Editing a minibinder against a ribonuclease P protein

The target is the protein component of ribonuclease P from Actinomycetota: MVRFTALNKKNDFFRLKKETNCFTEKGLRVYIEKNQEKVSRLGISISSKQTTAVERNKFKRRIKEAVRGLEDKESFDIYIIGSKKNLNLKILEIQKIISSHPKLIKK

The starting design is a helical minibinder of 90 residues: NDDDFILSDPEKYVKLDKLETKIVAADDKVDALPKVSKEMKNNLADATFNLHRIKYMMDNGGDLDDEDQEDLYKEAKRKLRKLQALIAAA

Backbone model:
């Protein structure tokens, strides 16, 4: 099970913005880049438009559970942007979307 | 000036809220289009990323200073205007 710490440094976000790091599915925007740390890092931002704080917190919890289920031997920075369109995604759906990111698909 | 972002935190959140409303409206218009170009997708993604980066870093005590925030805010607005022009031409 992958453990994640917070993503909160501007230089880490600079690396994540590259077009090749962005994957969007069902309106969920997933940015992933390999890091050189011993631990993966996670940031989550959910649009406040037509969402309540309770809804956003529940969705963040589902994202955190989904990333814990990822099988990976490397450390990654992951930034996820969500909105009202994503609030009904279940944990396994979120995990499938994240796992479909090109940076997590070996080739 | 509409681009000014060296402001108090409450004033910043007001500007970010207004910008997010416009980005979400543009996102909804893109969803309604029968065909969406890569340029539309990229400008929408860039506007969304820059906006959310400011909000995320303010919410979580990140290390973006005021000038960094202003640059990201201006860039998000620029990408939104490009996107709006592309939508209008579609």
């Amino acid at each position: 099970m992958v453990r994640f710490t917070a993503l909160n440094k501007k230089n880490d976000f600079f690396r994540l913005k590259k077009e090749t790091n962005c994957f969007t599915e069902k309106g969920l925007r997933v940015y992933i880049e390999k890091n050189q740390e011993k631990v993966s890092r996670l940031g989550i931002s959910i649009s406040s438009k037509q969402t309540t704080a309770v809804e956003r917190n529940k969705f963040k919890r589902r994202i955190k559970e989904a990333v814990r289920g990822l099988e990976d031997k490397e450390s990654f920075d992951i930034y996820i942007i969500g909105s009202k369109k994503n609030l009904n995604l279940k944990i396994l759906e979120i995990q499938k979307i994240i796992s479909s990111h090109p940076k997590l698909i070996k080739k | 000036n509409d681009d000014d972002f060296i402001l108090s935190d409450p004033e910043k959140y007001v500007k970010l809220d207004k910008l997010e409303t416009k980005i979400v409206a543009a996102d909804d218009k893109v969803d309604a289009l029968p065909k969406v170009s890569k340029e539309m997708k990229n400008n929408l993604a860039d506007a969304t990323f820059n906006l959310h980066r400011i909000k995320y870093m303010m919410d979580n005590g990140g290390d973006l200073d005021d000038e960094d925030q202003e640059d990201l805010y201006k860039e998000a607005k620029r990408k939104l205007r490009k996107l709006q022009a592309l939508i209008a031409a579609a």

The site on the target includes helix residues such as Lys10, Phe13, Phe14, Lys17, Glu19 and Lys85, and strands carrying Arg29, Tyr31, Leu42 to Ile46, Tyr79 and Ile81. Loops contribute Leu7 to Lys9 and Ser47 to Lys49.

All structures and binding effects described here are computed, and none has been measured. Each round makes one edit to the reference, the best design so far.

Round 1. Problem: What does R53P do in the binder's second helix? Solution: Predicted affinity rises, and this design becomes the reference. Arg53 hydrogen-bonds to the backbone of target Lys10 and rests on Phe13, whereas proline lies against target Phe13 and Tyr79. Binder Leu72 also gains contact with target Phe14, though binder His52 and Tyr56 give up some contact. Removing a positive charge beside the target's lysines may outweigh proline's usual cost in a helix.

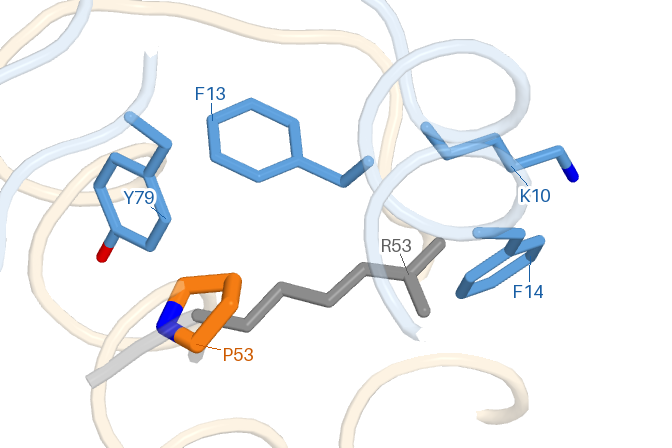
R53P with target Lys10, Phe13, Phe14 and Tyr79, showing the old side chain in gray, the new one in orange and target residues in blue. Only one of the repeated predictions is pictured each time, with dashes for its possible hydrogen bonds; the discussion ignores those that don't recur across predictions.

Round 2. Problem: How does N42R, earlier in that helix, fare? Solution: Predicted affinity holds steady, so the reference stays. A hydrogen bond to target Glu19 becomes a salt bridge, but binder Lys38 loses its own bridge to that glutamate. The gain and loss may cancel.

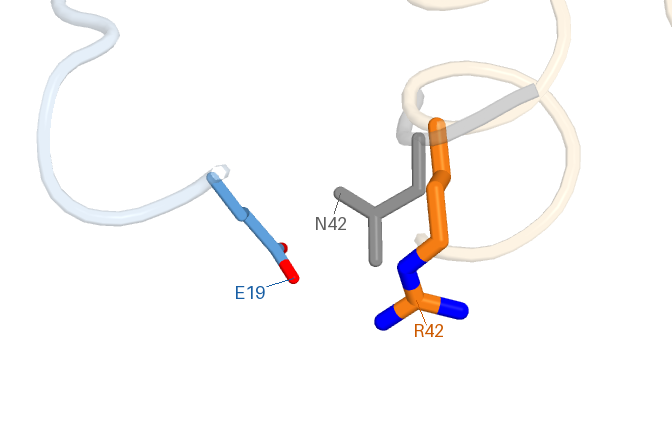
N42R beside target Glu19.

Round 3. Problem: What follows from E20R, a charge reversal in the first helix? Solution: Predicted affinity falls sharply, and the edit is dropped. Glu20 hydrogen-bonds to target Ser47 and lies against Ser47 and Lys49. With arginine, the bound arrangement cannot be modelled reliably, so the cause is uncertain. Repulsion from target Lys49 and loss of the hydrogen bond are plausible reasons.

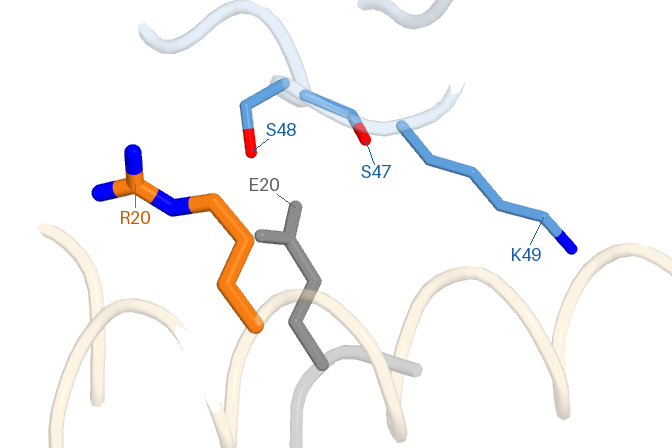
E20R with target Ser47, Ser48 and Lys49.

Round 4. Problem: What happens with P53M in the second helix? Solution: The design is expected to be a stronger binder and becomes the reference. Where proline meets target Phe13 and Tyr79, methionine spans Lys10, Phe13 and Phe14. Binder His52 recovers a backbone hydrogen bond with target Tyr79, and binder Tyr56 again rests on target Leu7, although binder Thr48 and Phe49 lose some packing. Methionine probably suits the helix better and covers more of the aromatic patch while remaining uncharged.

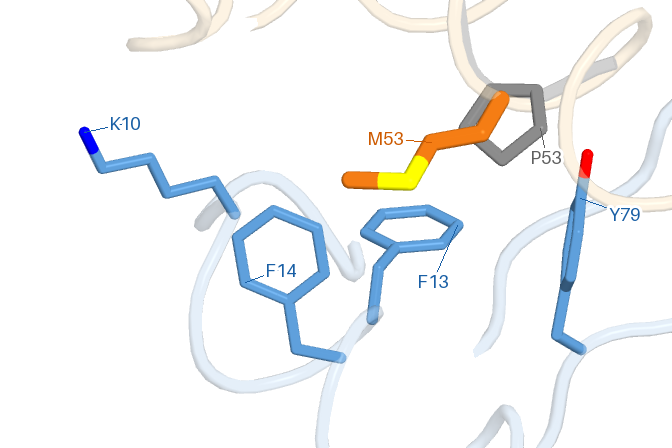
P53M with target Lys10, Phe13, Phe14 and Tyr79.

Round 5. Problem: Does F49Y, which adds a hydroxyl in the second helix, matter? Solution: Expected binding is about the same, and Phe49 stays. Either ring sits against target Phe13, Lys17, Tyr31 and Tyr79. Tyrosine adds a hydrogen bond to the backbone of target Phe13, which may only repay the cost of taking its hydroxyl out of water.

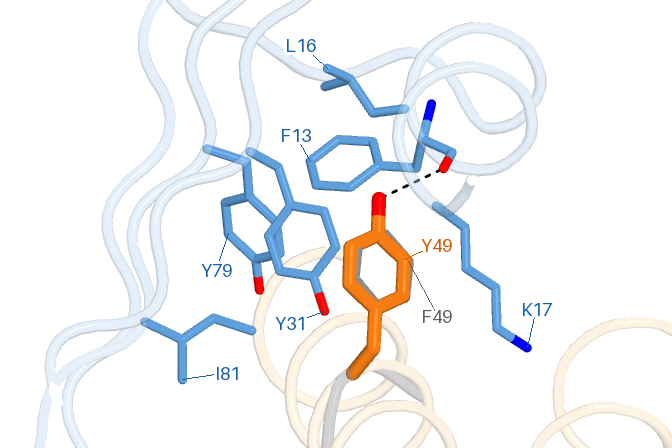
F49Y among target Phe13, Leu16, Lys17, Tyr31, Tyr79 and Ile81.

Round 6. Problem: What comes of L44F, also in the second helix? Solution: The reference stands, as predicted affinity hardly moves. Both side chains only graze target Arg29, so the ring apparently finds little to cover. Binder Thr48 regains contact with target Ile81, to no clear benefit.

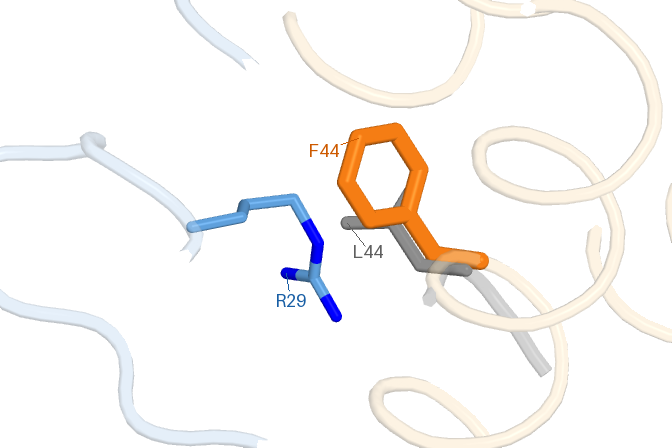
L44F near target Arg29.

Round 7. Problem: How about an acid there, with L44E? Solution: Predicted affinity is again level, and Leu44 remains. Glutamate turns a glancing contact with target Arg29 into a salt bridge, and binder Thr48 settles against target Arg29 and Ile81. However, binder Asp27 loses its bridge to target Lys85, possibly offsetting these gains.

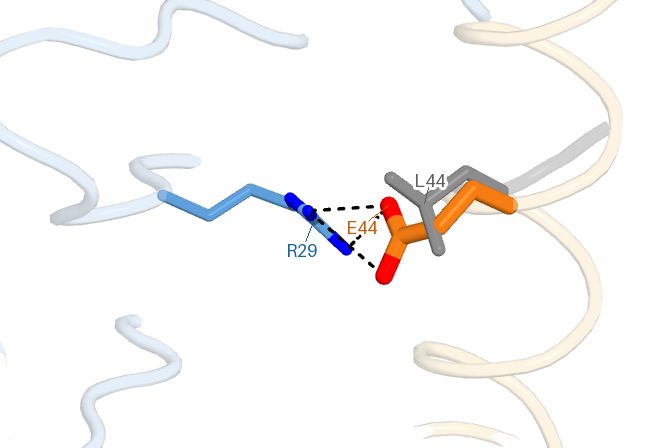
L44E near target Arg29.

Round 8. Problem: What does K79V do in the third helix? Solution: The design is expected to bind about as well as the reference, which stays. Neither lysine nor valine keeps a lasting contact with the target, which probably explains the indifference.

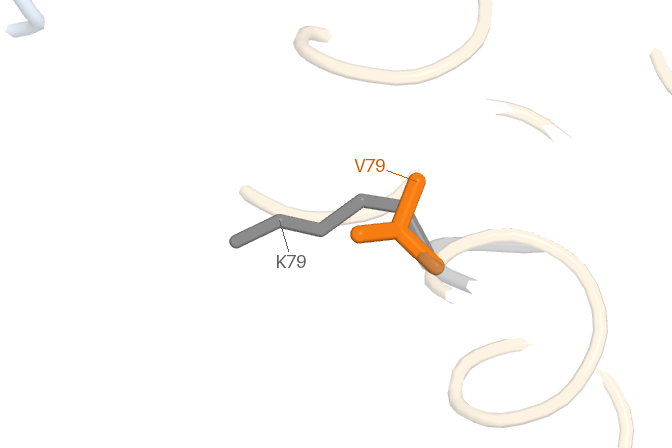
K79V, with no target residue close enough to draw.

Round 9. Problem: How does the third helix take D68T? Solution: Predicted affinity shows no real change, and Asp68 is kept. Aspartate forms a salt bridge with target Lys10, while threonine instead leans on target Phe14. The new packing may make up for the lost charge pair.

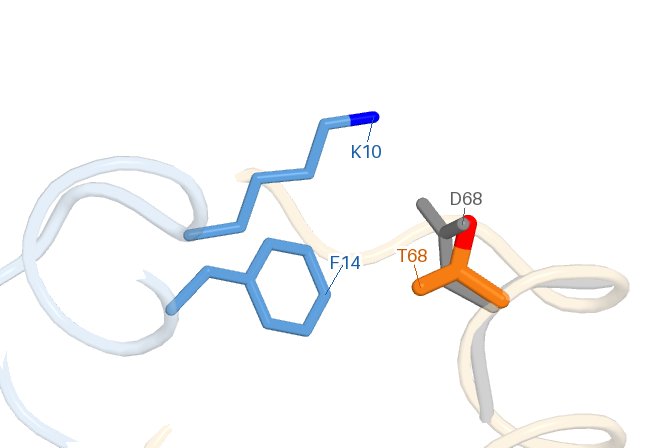
D68T with target Lys10 and Phe14.

Round 10. Problem: Does D28E, a longer acid in the first helix, make a difference? Solution: Modelled binding stays much the same, so the edit is set aside. Aspartate brushes target Lys85 and glutamate brushes target Gln50, suggesting a position on the fringe of the interface.

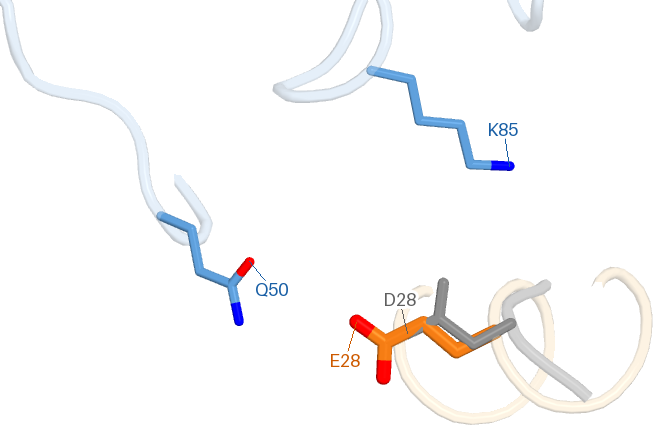
D28E with target Gln50 and Lys85.

Round 11. Problem: What is the effect of K38R in the second helix? Solution: Predicted affinity is essentially unchanged, and Lys38 stays. Both residues form a salt bridge with target Glu19, so either positive side chain seems to serve.

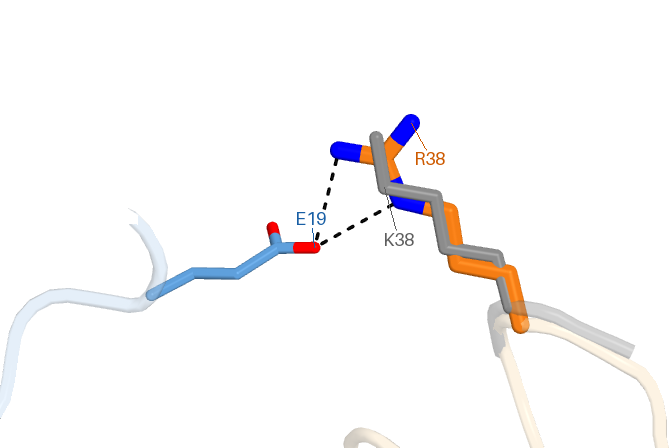
K38R beside target Glu19.

Round 12. Problem: What if D31Y puts a ring on the first helix? Solution: No stronger or weaker binder is expected, and the reference holds. Aspartate's salt bridge to target Lys85 gives way to tyrosine lying against the same lysine. Lysine offers both a charged tip and a hydrocarbon stem, and the two kinds of contact may be worth about the same here.

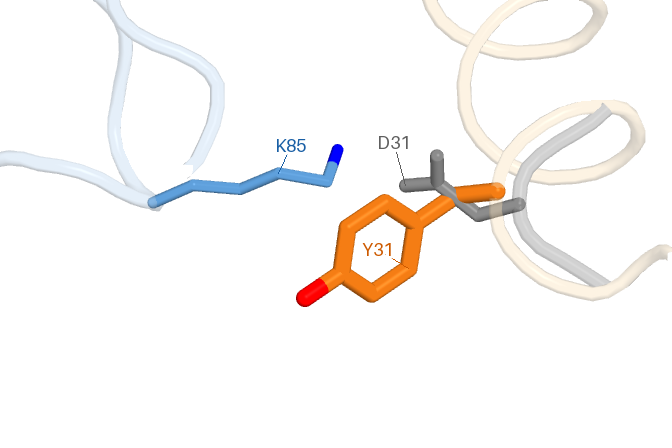
D31Y beside target Lys85.

Round 13. Problem: How does A45R, a much larger residue in the second helix, perform? Solution: Predicted affinity stays flat, and Ala45 is retained. Alanine only skims target Arg29 and Tyr31, whereas arginine reaches across target Glu19, Cys22 and Tyr31. The contacts do not explain why this extra packing brings no gain.

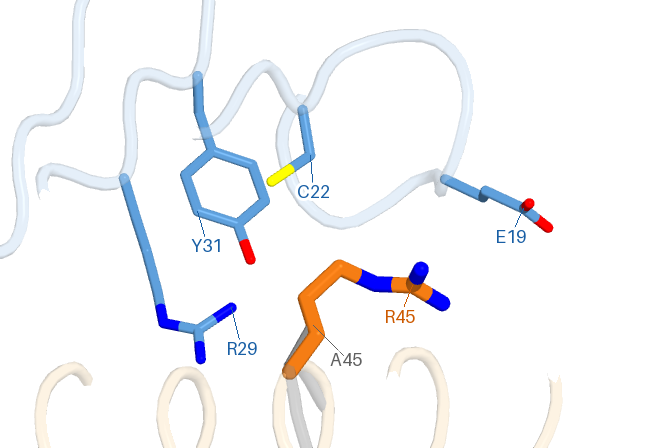
A45R with target Glu19, Cys22, Arg29 and Tyr31.

Round 14. Problem: What does L72I change in the third helix? Solution: Expected binding is comparable, so Leu72 stays. Both isomers rest on target Phe14, which appears insensitive to where the side chain branches.

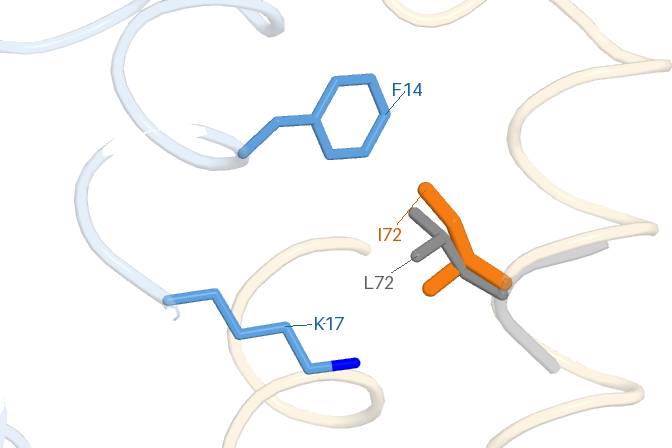
L72I with target Phe14 and Lys17.

Round 15. Problem: And L72M at the same position? Solution: Predicted affinity neither rises nor falls appreciably, leaving the reference in place. Methionine meets target Phe14 as leucine does, suggesting that hydrophobic character counts for more here than exact shape.

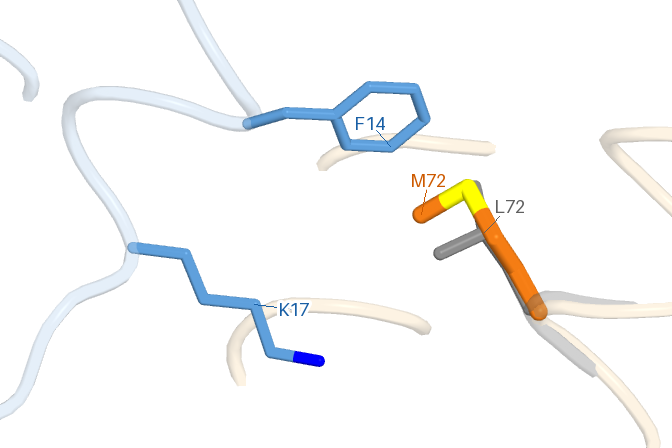
L72M with target Phe14 and Lys17.

Round 16. Problem: What results from D28K, a charge reversal in the first helix? Solution: The design is predicted to bind much like the reference and is not carried forward. A faint contact with target Lys85 becomes a faint contact with target Gln50. The position is probably too peripheral for its charge to matter.

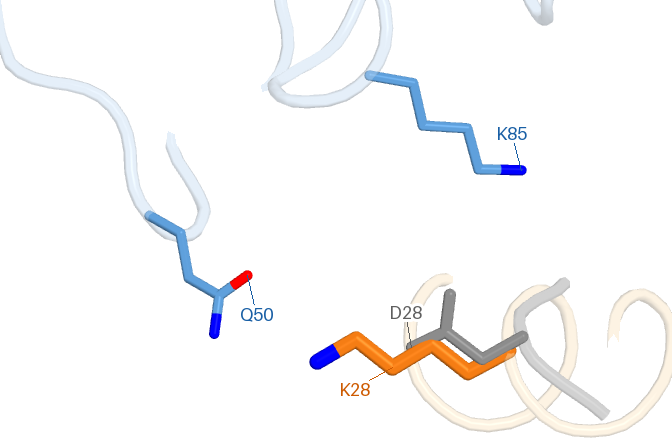
D28K with target Gln50 and Lys85.

Round 17. Problem: How does N42R fare now that the second helix carries Met53? Solution: Predicted affinity is about the same, and Asn42 remains. In this reference asparagine scarcely reaches target Glu19. Arginine forms a salt bridge there, but binder Lys38 again loses its own, so the two seem to compete for the glutamate.

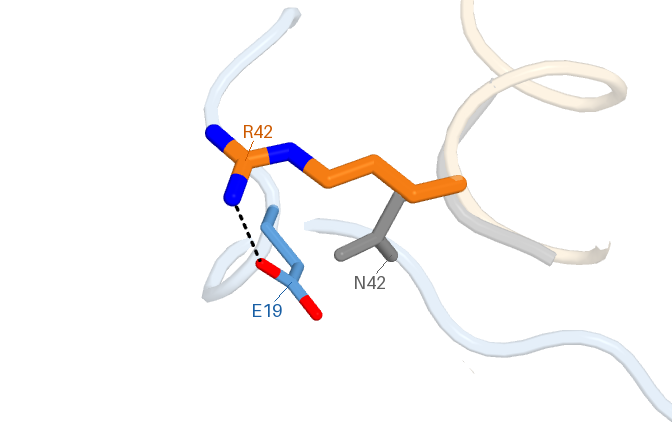
N42R beside target Glu19.

The best design comes from round 4. It differs from the start only by R53M and is expected to be a far stronger binder, with a confidently modelled interface.

Its sequence is: NDDDFILSDPEKYVKLDKLETKIVAADDKVDALPKVSKEMKNNLADATFNLHMIKYMMDNGGDLDDEDQEDLYKEAKRKLRKLQALIAAA

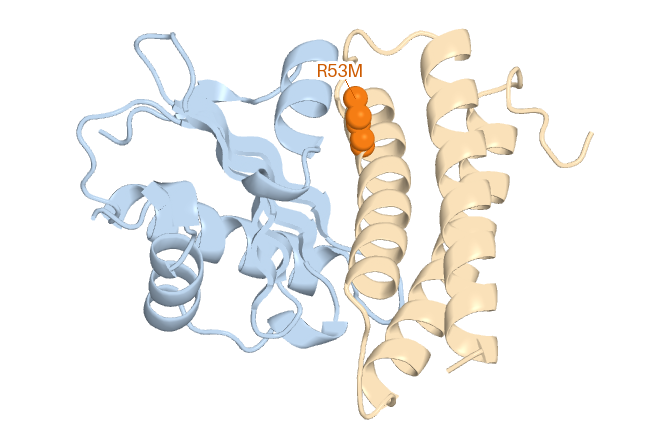
The final complex, with the target in pale blue, the binder in pale orange and the side chain changed by R53M as orange spheres.

What does this target want from a binder? The predictions favor an uncharged, hydrophobic side chain at binder position 53, facing target Lys10, Phe13 and Phe14. Methionine does better than proline, and proline better than arginine. Around it, binder Phe49, His52, Tyr56 and Met57 supply the central packing, though the last three are untested by edits. Position 49 accepts phenylalanine or tyrosine, and position 72 accepts leucine, isoleucine or methionine against target Phe14.

The predictions also favor keeping binder Glu20 at the target's Ser47 to Lys49 loop, where arginine is the clearest thing to avoid. Binder Asp17, Asp27, Asp31, Asp68 and Glu75 pair with target lysines, although packing can stand in for the charge at positions 31 and 68. Target Glu19 seems satisfied by lysine or arginine at binder position 38. The edits tried at binder positions 28, 42, 44, 45 and 79 bring no predicted gain, even where they add a salt bridge or more packing.